The target is a bacterial SRPBCC family protein.

Target sequence: MADRLTFSASVQVRAAAADAFALVSDLRRKARLNPNIEVIRVELLGEEPVREGSMFAHRFRKGPRIVEYRSRCVRFEPPRLFVSLGETDPPFEVRVTVEPTPAGCRLTQEETVEATPALLDALDPAPAGGTGLGEMMRWLSLFPGGRRLGTELGAHQRERVARRLSEELRQWLEAIRQHLEPGGACGQDRGDT

Starting minibinder: DDDDDENKVIIVEALDDNFIVIKKGKKIYIIYWGQGGLFVEKISEEEFEEILENYPYEEEEIQ

The predicted pose of the binder on its target:
């Protein structure tokens, strides 16, 4: 049984649900709006149009690393639901919902990463002395900074990573909102010049 | 201190560069994230020393 790391964000968009869906389900367009990456290449592998089963190849720079992977659309229910599975290690899932509202739509993205043993070990390191005696000494400690600190350190690191991922997701959705709404980034002043 | 001490954890947080490095004993992990994904790799001591030259770090004792 694997634990999962889940994070999400939502944004209210003053645009039609179909327009939002068309953008977010075409990862070539969606990726270029992400302010936290430098897109090198995003390609549709196979034929138009984007549909269930569509695969995309992704290559981008994030910080000092170049990230490359493939994703596959596993649910495609326009204009309301798009689910993509990243073929990565650990694997991740992106679930995007678009709900019509009186003012336009509400766009929600939820991401789930499988907490593999390597990830769990990295984020929540086991205390030293992992035999029964070591555990007993940990609980019998009466001085400040005992074994509880090690467990709290791992939890703090997981929380910090999750908080950063959620903030980056929120920033991405905000950029998408701005692009979709009248007068967005690419729809500057609508003067007929 | 001995870098192989399993009671010590060295943490490099480079959140602006989208990674964290955690060393405990001989295990050195880099955790980095991107477009929806979170990635974990083991790295060498050579790469770890290069990271230490460029980023501040914390040393914590786990017991």
């Amino acid at each position: 049984m694997a634990d999962r790391l889940t994070f999400s964000a939502s944004v209210q968009v003053r645009a039609a649900a179909a327009d939002a869906f068309a953008l977010v389900s075409d990862l070539r367009r969606k990726a270029r709006l992400n302010p936290n990456i430098e897109v090198i290449r995003v390609e549709l592998l196979g034929e138009e149009p984007v549909r269930e089963g569509s695969m995309f190849a992704h290559r981008f720079r994030k910080g000092p690393r170049i990230v490359e992977y493939r994703s596959r659309c596993v649910r495609f229910e326009p204009p309301r639901l798009f689910v993509s599975l990243g073929e990565t290690d650990p694997p991740f899932e992106v679930r995007v919902t678009v709900e019509p509202t009186p003012a336009g739509c509400r766009l929600t993205q939820e991401e789930t990463v499988e907490a593999t043993p390597a990830l769990l070990d990295a984020l929540d390191p086991a205390p030293a002395g992992g035999t029964g005696l070591g555990e007993m000494m940990r609980w019998l400690s009466l001085f400040p900074g005992g074994r509880r600190l090690g467990t709290e350190l791992g939890a703090h690191q997981r929380e910090r990573v999750a908080r950063r991922l959620s903030e980056e997701l929120r920033q991405w959705l905000e950029a998408i909102r701005q692009h979709l709404e009248p007068g967005g980034a690419c729809g500057q002043d609508r003067g007929d010049t | 201190d001995d870098d192989d001490d399993e009671n010590k954890v060295i943490i490099v947080e480079a959140l602006d560069d989208n990674f964290i490095v955690i060393k405990k004993g001989k295990k050195i992990y880099i955790i980095y994230w991107g477009q929806g994904g979170l990635f974990v790799e083991k790295i060498s001591e050579e790469e770890f020393e290069e990271i230490l030259e460029n980023y501040p770090y914390e040393e914590e004792e786990i017991q």

Every structure and every effect on binding described here is a computational prediction, not a measurement.

Q: The starting design cannot be placed on the target with confidence, so its loop residue Asp17 has no known partners. What does the replacement D17N do?

A: The variant outperforms the start in silico and becomes the best design so far. Asn17 rests against Gly63 in a target loop. Asparagine keeps roughly the shape of aspartate without the charge, which may make it easier to settle beside the target's backbone.

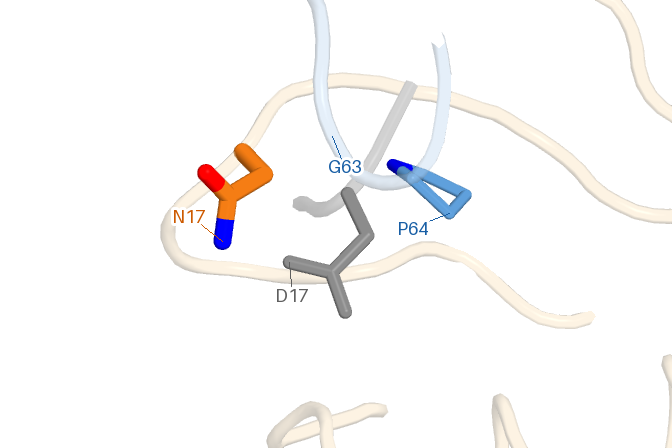
D17N beside target Gly63 and Pro64, with the old side chain in gray, the new one in orange and target residues in blue. The close-ups each come from a single predicted structure, whose polar contacts are dashed; the text goes by what most predictions agree on, which may be fewer bonds.

Q: Ile30, in the binder's third strand, lies against target Pro64 and Arg65. How does I30L compare with the best design so far?

A: It outperforms that design by a wide margin in silico and is carried forward. Leu30 keeps only the Arg65 contact, and binder Tyr32 leaves target Lys62, so the contacts do not explain the gain. Moving the side chain's branch point away from the backbone may simply give a better fit.

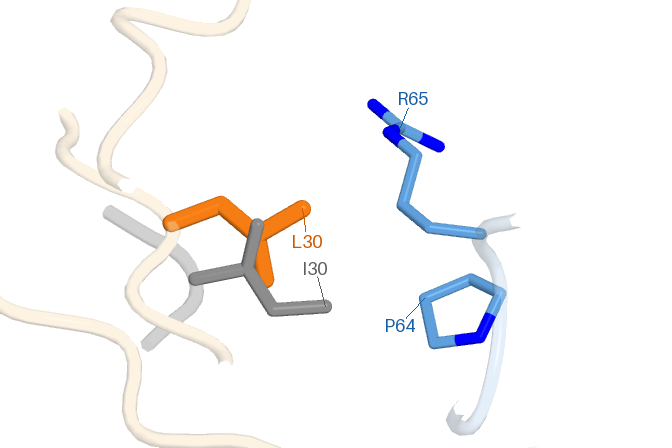
I30L with target Pro64 and Arg65.

Q: Binder Tyr55, in a loop, hydrogen-bonds to the backbone of target Gly63 and leans on Gly63 and Pro64. What happens with Y55N?

A: In silico, this variant underperforms the best design so far and is dropped. Asn55 has no lasting contact with the target, although binder Asn17 now touches Gly63 and binder Leu38 reaches Val161. Asparagine can form hydrogen bonds, but it probably lacks the reach and the flat ring that let tyrosine cover this target loop.

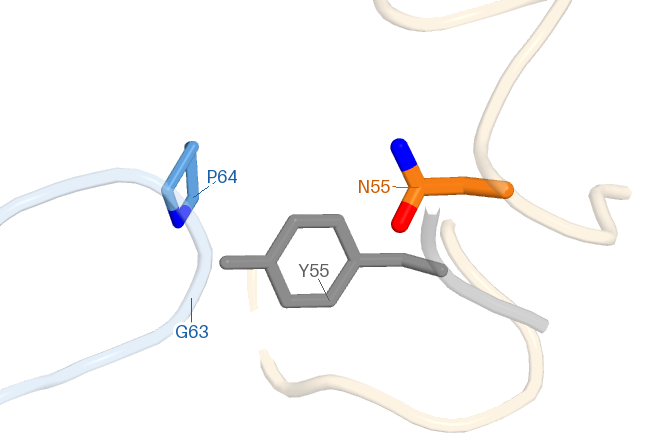
Y55N with target Gly63 and Pro64.

Q: Glu13, in the binder's first strand, lies against Arg160 and Arg164 of a target helix and forms salt bridges with both. What is the effect of E13F?

A: The replacement underperforms in silico and is not kept. Phe13 still touches both arginines, but the salt bridges are gone. Binder Ile11 also loses Arg160, while Tyr32 regains target Lys62. An aromatic ring can stack against arginine, yet this positive patch seems to prefer a negative partner.

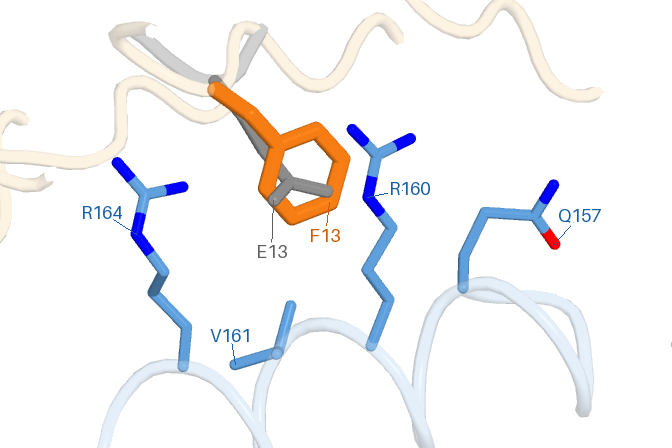
E13F with target Gln157, Arg160, Val161 and Arg164.

Q: Lys24, in the binder's second strand, forms a salt bridge with target Asp121, hydrogen-bonds to the backbone of Asp121, Asp124 and Ala126, and touches Pro127 and Ala128. How does K24R fare?

A: It underperforms badly in silico, so lysine stays. Arg24 touches only Pro125, and binder Ile20 loses target Val161, despite new contacts from binder Asn17, Asn18 and Tyr32. Lysine's compact ammonium tip probably fits a cluster of backbone oxygens that arginine's broad, flat group cannot, even with the same charge.

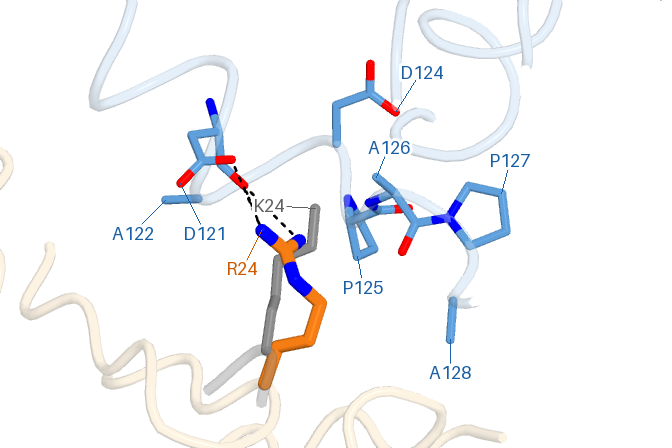
K24R with target Asp121, Ala122 and the stretch from Asp124 to Ala128.

Q: Glu41, in the binder's fourth strand, lies along target Arg65 and forms a salt bridge with it. What follows from E41R?

A: The variant heavily underperforms the best design so far in silico and is discarded. It has no reliable modelled position on the target, so no new contacts can be read. The likely cause is that an attraction to Arg65 becomes a repulsion.

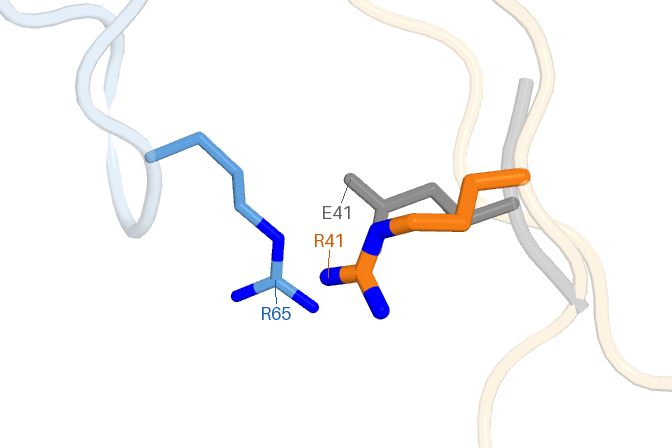
E41R near target Arg65, with the variant superimposed on the earlier design's pose.

Q: Gly37, also in the binder's fourth strand, only grazes target Phe92 and Val113. What does G37V do?

A: It underperforms in silico, and glycine is retained. Val37 does make contact with Phe92, so the contacts alone do not account for the result. The branched side chain may crowd the site, or the backbone may need glycine's freedom here.

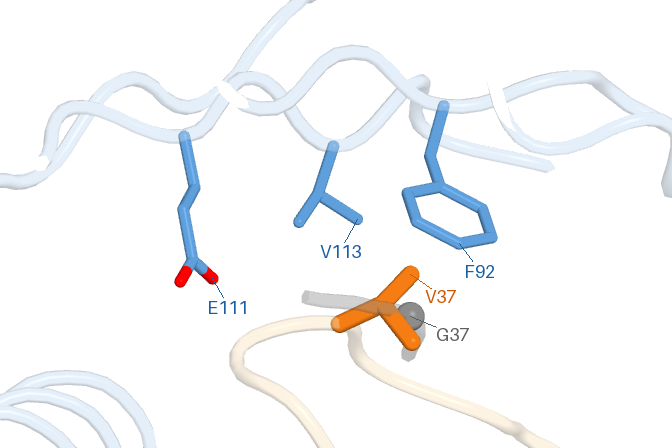
G37V with target Phe92, Glu111 and Val113.

Q: Ile20, in the binder's second strand, sits against Val161 on a target helix. How does I20V compare?

A: In silico it underperforms by a large margin and is set aside. Val20 no longer holds a target contact, and binder Ile11 loses Arg160. Binder Leu15 gains Arg164, and Asn17 and Asn18 hydrogen-bond to the backbone of target Gly63 and Asn36, respectively, without making up the difference. Valine is one carbon smaller and is probably too short to meet Val161.

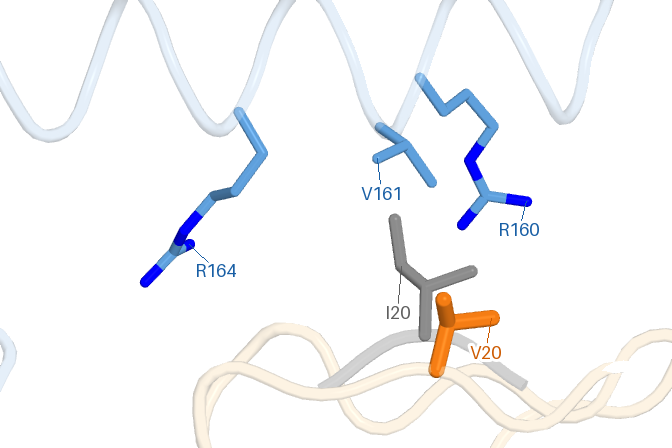
I20V with target Arg160, Val161 and Arg164.

Q: Binder Glu6, in a loop, brushes target Pro127 and Ala128. Ile20 touches Val161, and Leu38, in the fourth strand, nestles against target Val113, Leu119 and Leu165. What comes of E6K+I20L+L38H?

A: The combination strongly underperforms in silico, and none of it is kept. Lys6 makes no lasting contact, Leu20 still meets Val161, and His38 keeps Val113 and Leu119 but loses Leu165. Binder Asn17 and Asn18 gain contacts, while Glu13 loses its salt bridge to Arg160 and Lys24 leaves Pro127. A polar histidine in a hydrophobic pocket is a plausible cause, but the three replacements cannot be judged separately.

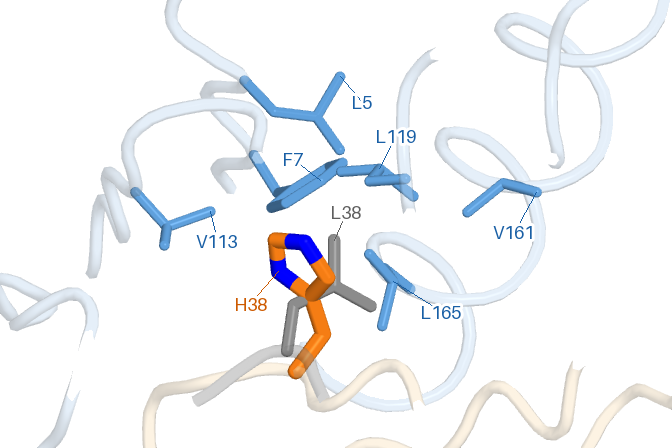
L38H with target Leu5, Phe7, Val113, Leu119, Val161 and Leu165.

Q: Ile31, in the binder's third strand, lightly touches target Leu119, Ala122, Leu123 and Val161. What is the result of I31V?

A: This variant underperforms sharply in silico, so Ile31 remains. Val31 only grazes Ala122, and binder Lys24 loses its hydrogen bond to Ala126 and its contact with Ala128. Although its contacts are light, isoleucine may fill a hydrophobic gap and help hold the neighboring strand in place.

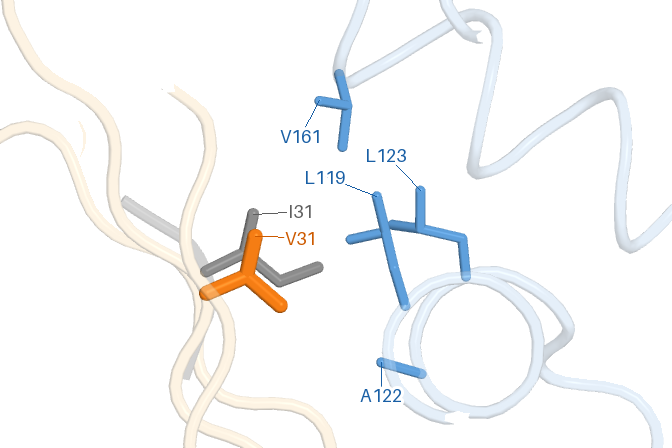
I31V with target Leu119, Ala122, Leu123 and Val161.

Q: Glu47, in the binder's helix, forms a salt bridge with target Arg65. How does E47L fare?

A: It greatly underperforms the best design so far in silico and is dropped. The prediction no longer settles on a trustworthy pose. Together with E41R, this suggests that Arg65 needs both glutamates, since here merely removing a negative charge is very costly.

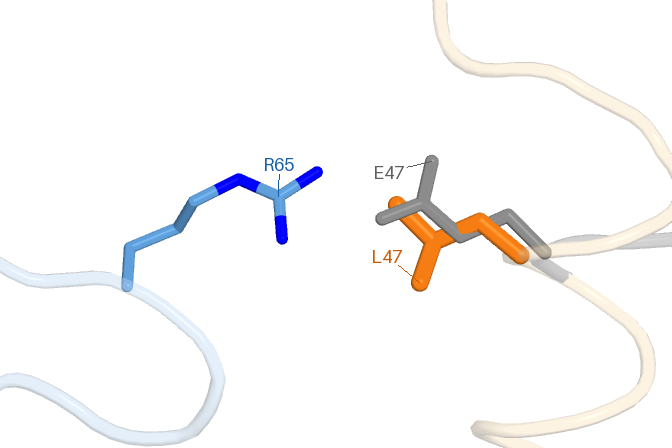
E47L near target Arg65, with the variant superimposed on the earlier design's pose.

Q: Binder Val21, in the second strand, and Glu45, in the helix, have no persistent target partners. Phe39, in the fourth strand, lies against target Val67 and Thr88. What does V21I+F39W+E45K do?

A: The variant outperforms in silico and becomes the best design so far, with all three replacements carried forward. Ile21 and Lys45 stay clear of the target, while Trp39 keeps the old contacts and adds Phe60 and Phe92. Binder Glu6 gains a backbone-to-backbone hydrogen bond with Ala128, and Leu38 reaches Val161. The larger ring plausibly fills an aromatic pocket better, but F39W is not tested alone, so the other replacements may contribute.

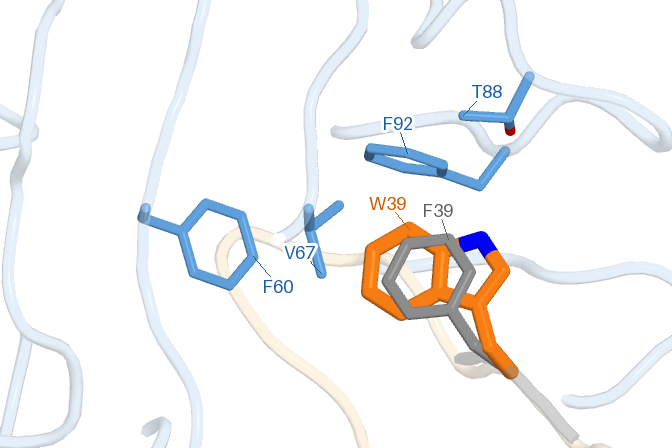
F39W with target Phe60, Val67, Thr88 and Phe92.

Q: Glu59, in the binder's fifth strand, has no regular contact with the target. What happens with E59K?

A: In silico it performs about on a par with the best design so far and is not adopted. Lys59 also stays off the target, and binder Leu38 loses Val161. The charge reversal probably matters little because neither side chain has a partner across the interface.

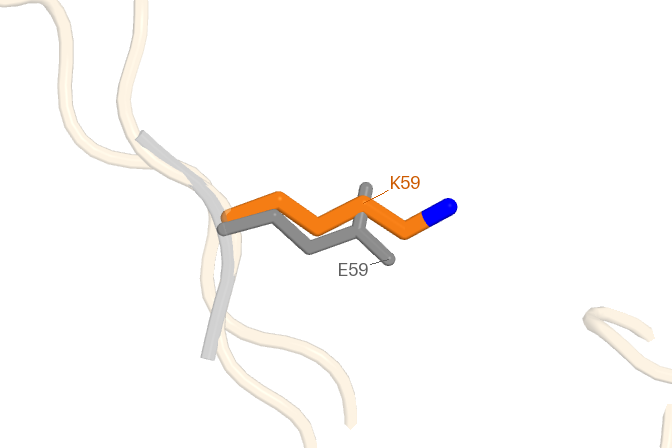
E59K, with no target residue near enough to be drawn.

Q: In the best design so far, binder Glu13 touches target Arg160 and forms salt bridges with Arg160 and Arg164. What is the effect of E13D?

A: The two designs roughly tie in silico, and glutamate stays. Asp13 preserves the same interactions, though binder Leu38 loses Val161. Read alongside E13F, this suggests that negative charge matters more than length here, perhaps because the flexible arginines can adjust.

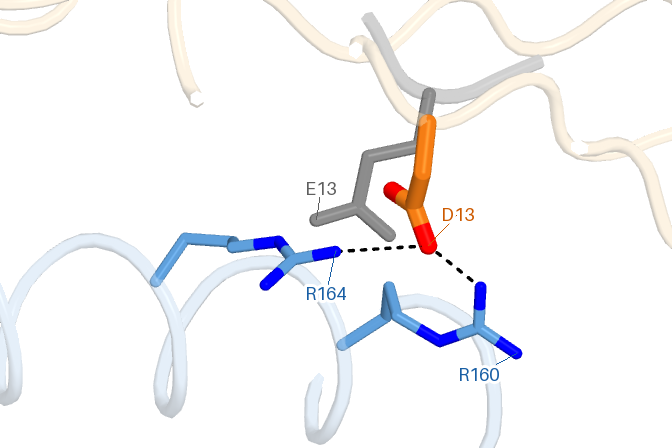
E13D with target Arg160 and Arg164.

Q: Asn18, in a binder loop, rests against target Gly63. How does N18D compare?

A: It roughly matches the best design so far in silico and is not taken up. Asp18 touches Gly63 just as asparagine does. The similar shape seems sufficient, with no evident benefit from the added charge.

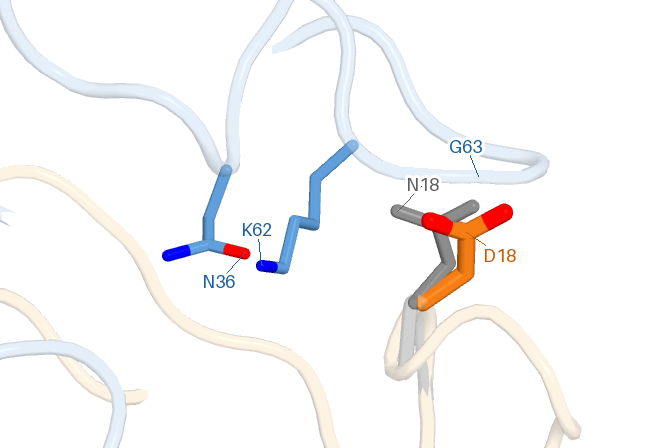
N18D with target Asn36, Lys62 and Gly63.

The best design overall is D17N+I30L+V21I+F39W+E45K, which far outperforms the start in silico and has a confidently predicted interface.

Final sequence: DDDDDENKVIIVEALDNNFIIIKKGKKIYLIYWGQGGLWVEKISKEEFEEILENYPYEEEEIQ

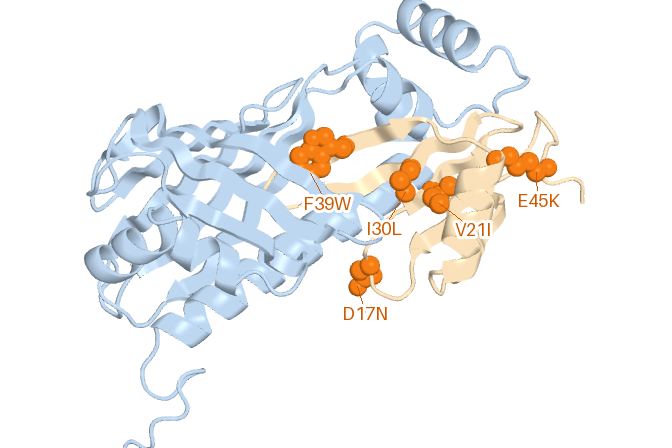
The whole final complex, with the target in pale blue, the binder in pale orange and the side chains that differ from the start as orange spheres.

For this target, the predictions favor well-matched charges around a closely fitted hydrophobic center. Target Arg65 calls for acidic partners at binder positions 41 and 47, and Arg160 and Arg164 for glutamate or aspartate at 13. Target Asp121 and the backbone just beyond it call for lysine at 24. Along the target's Gly63 to Arg65 stretch, the favored binder residues are tyrosine at 55 and leucine at 30, with asparagine preferred to aspartate at 17.

In the center, the predictions favor isoleucine over valine at binder positions 20 and 31, facing target Val161. Binder Leu38 among Val113, Leu119 and Leu165, and Trp39 against Phe60 and Phe92, suit their hydrophobic surroundings, though the evidence for each comes from combined replacements. Binder positions 18 and 59 tolerate the charge changes tried. The changes to avoid are removing or reversing the acids that face the target's arginines, swapping Lys24 for arginine, shortening Ile20, Ile31 or Tyr55, and putting valine's bulk in place of Gly37.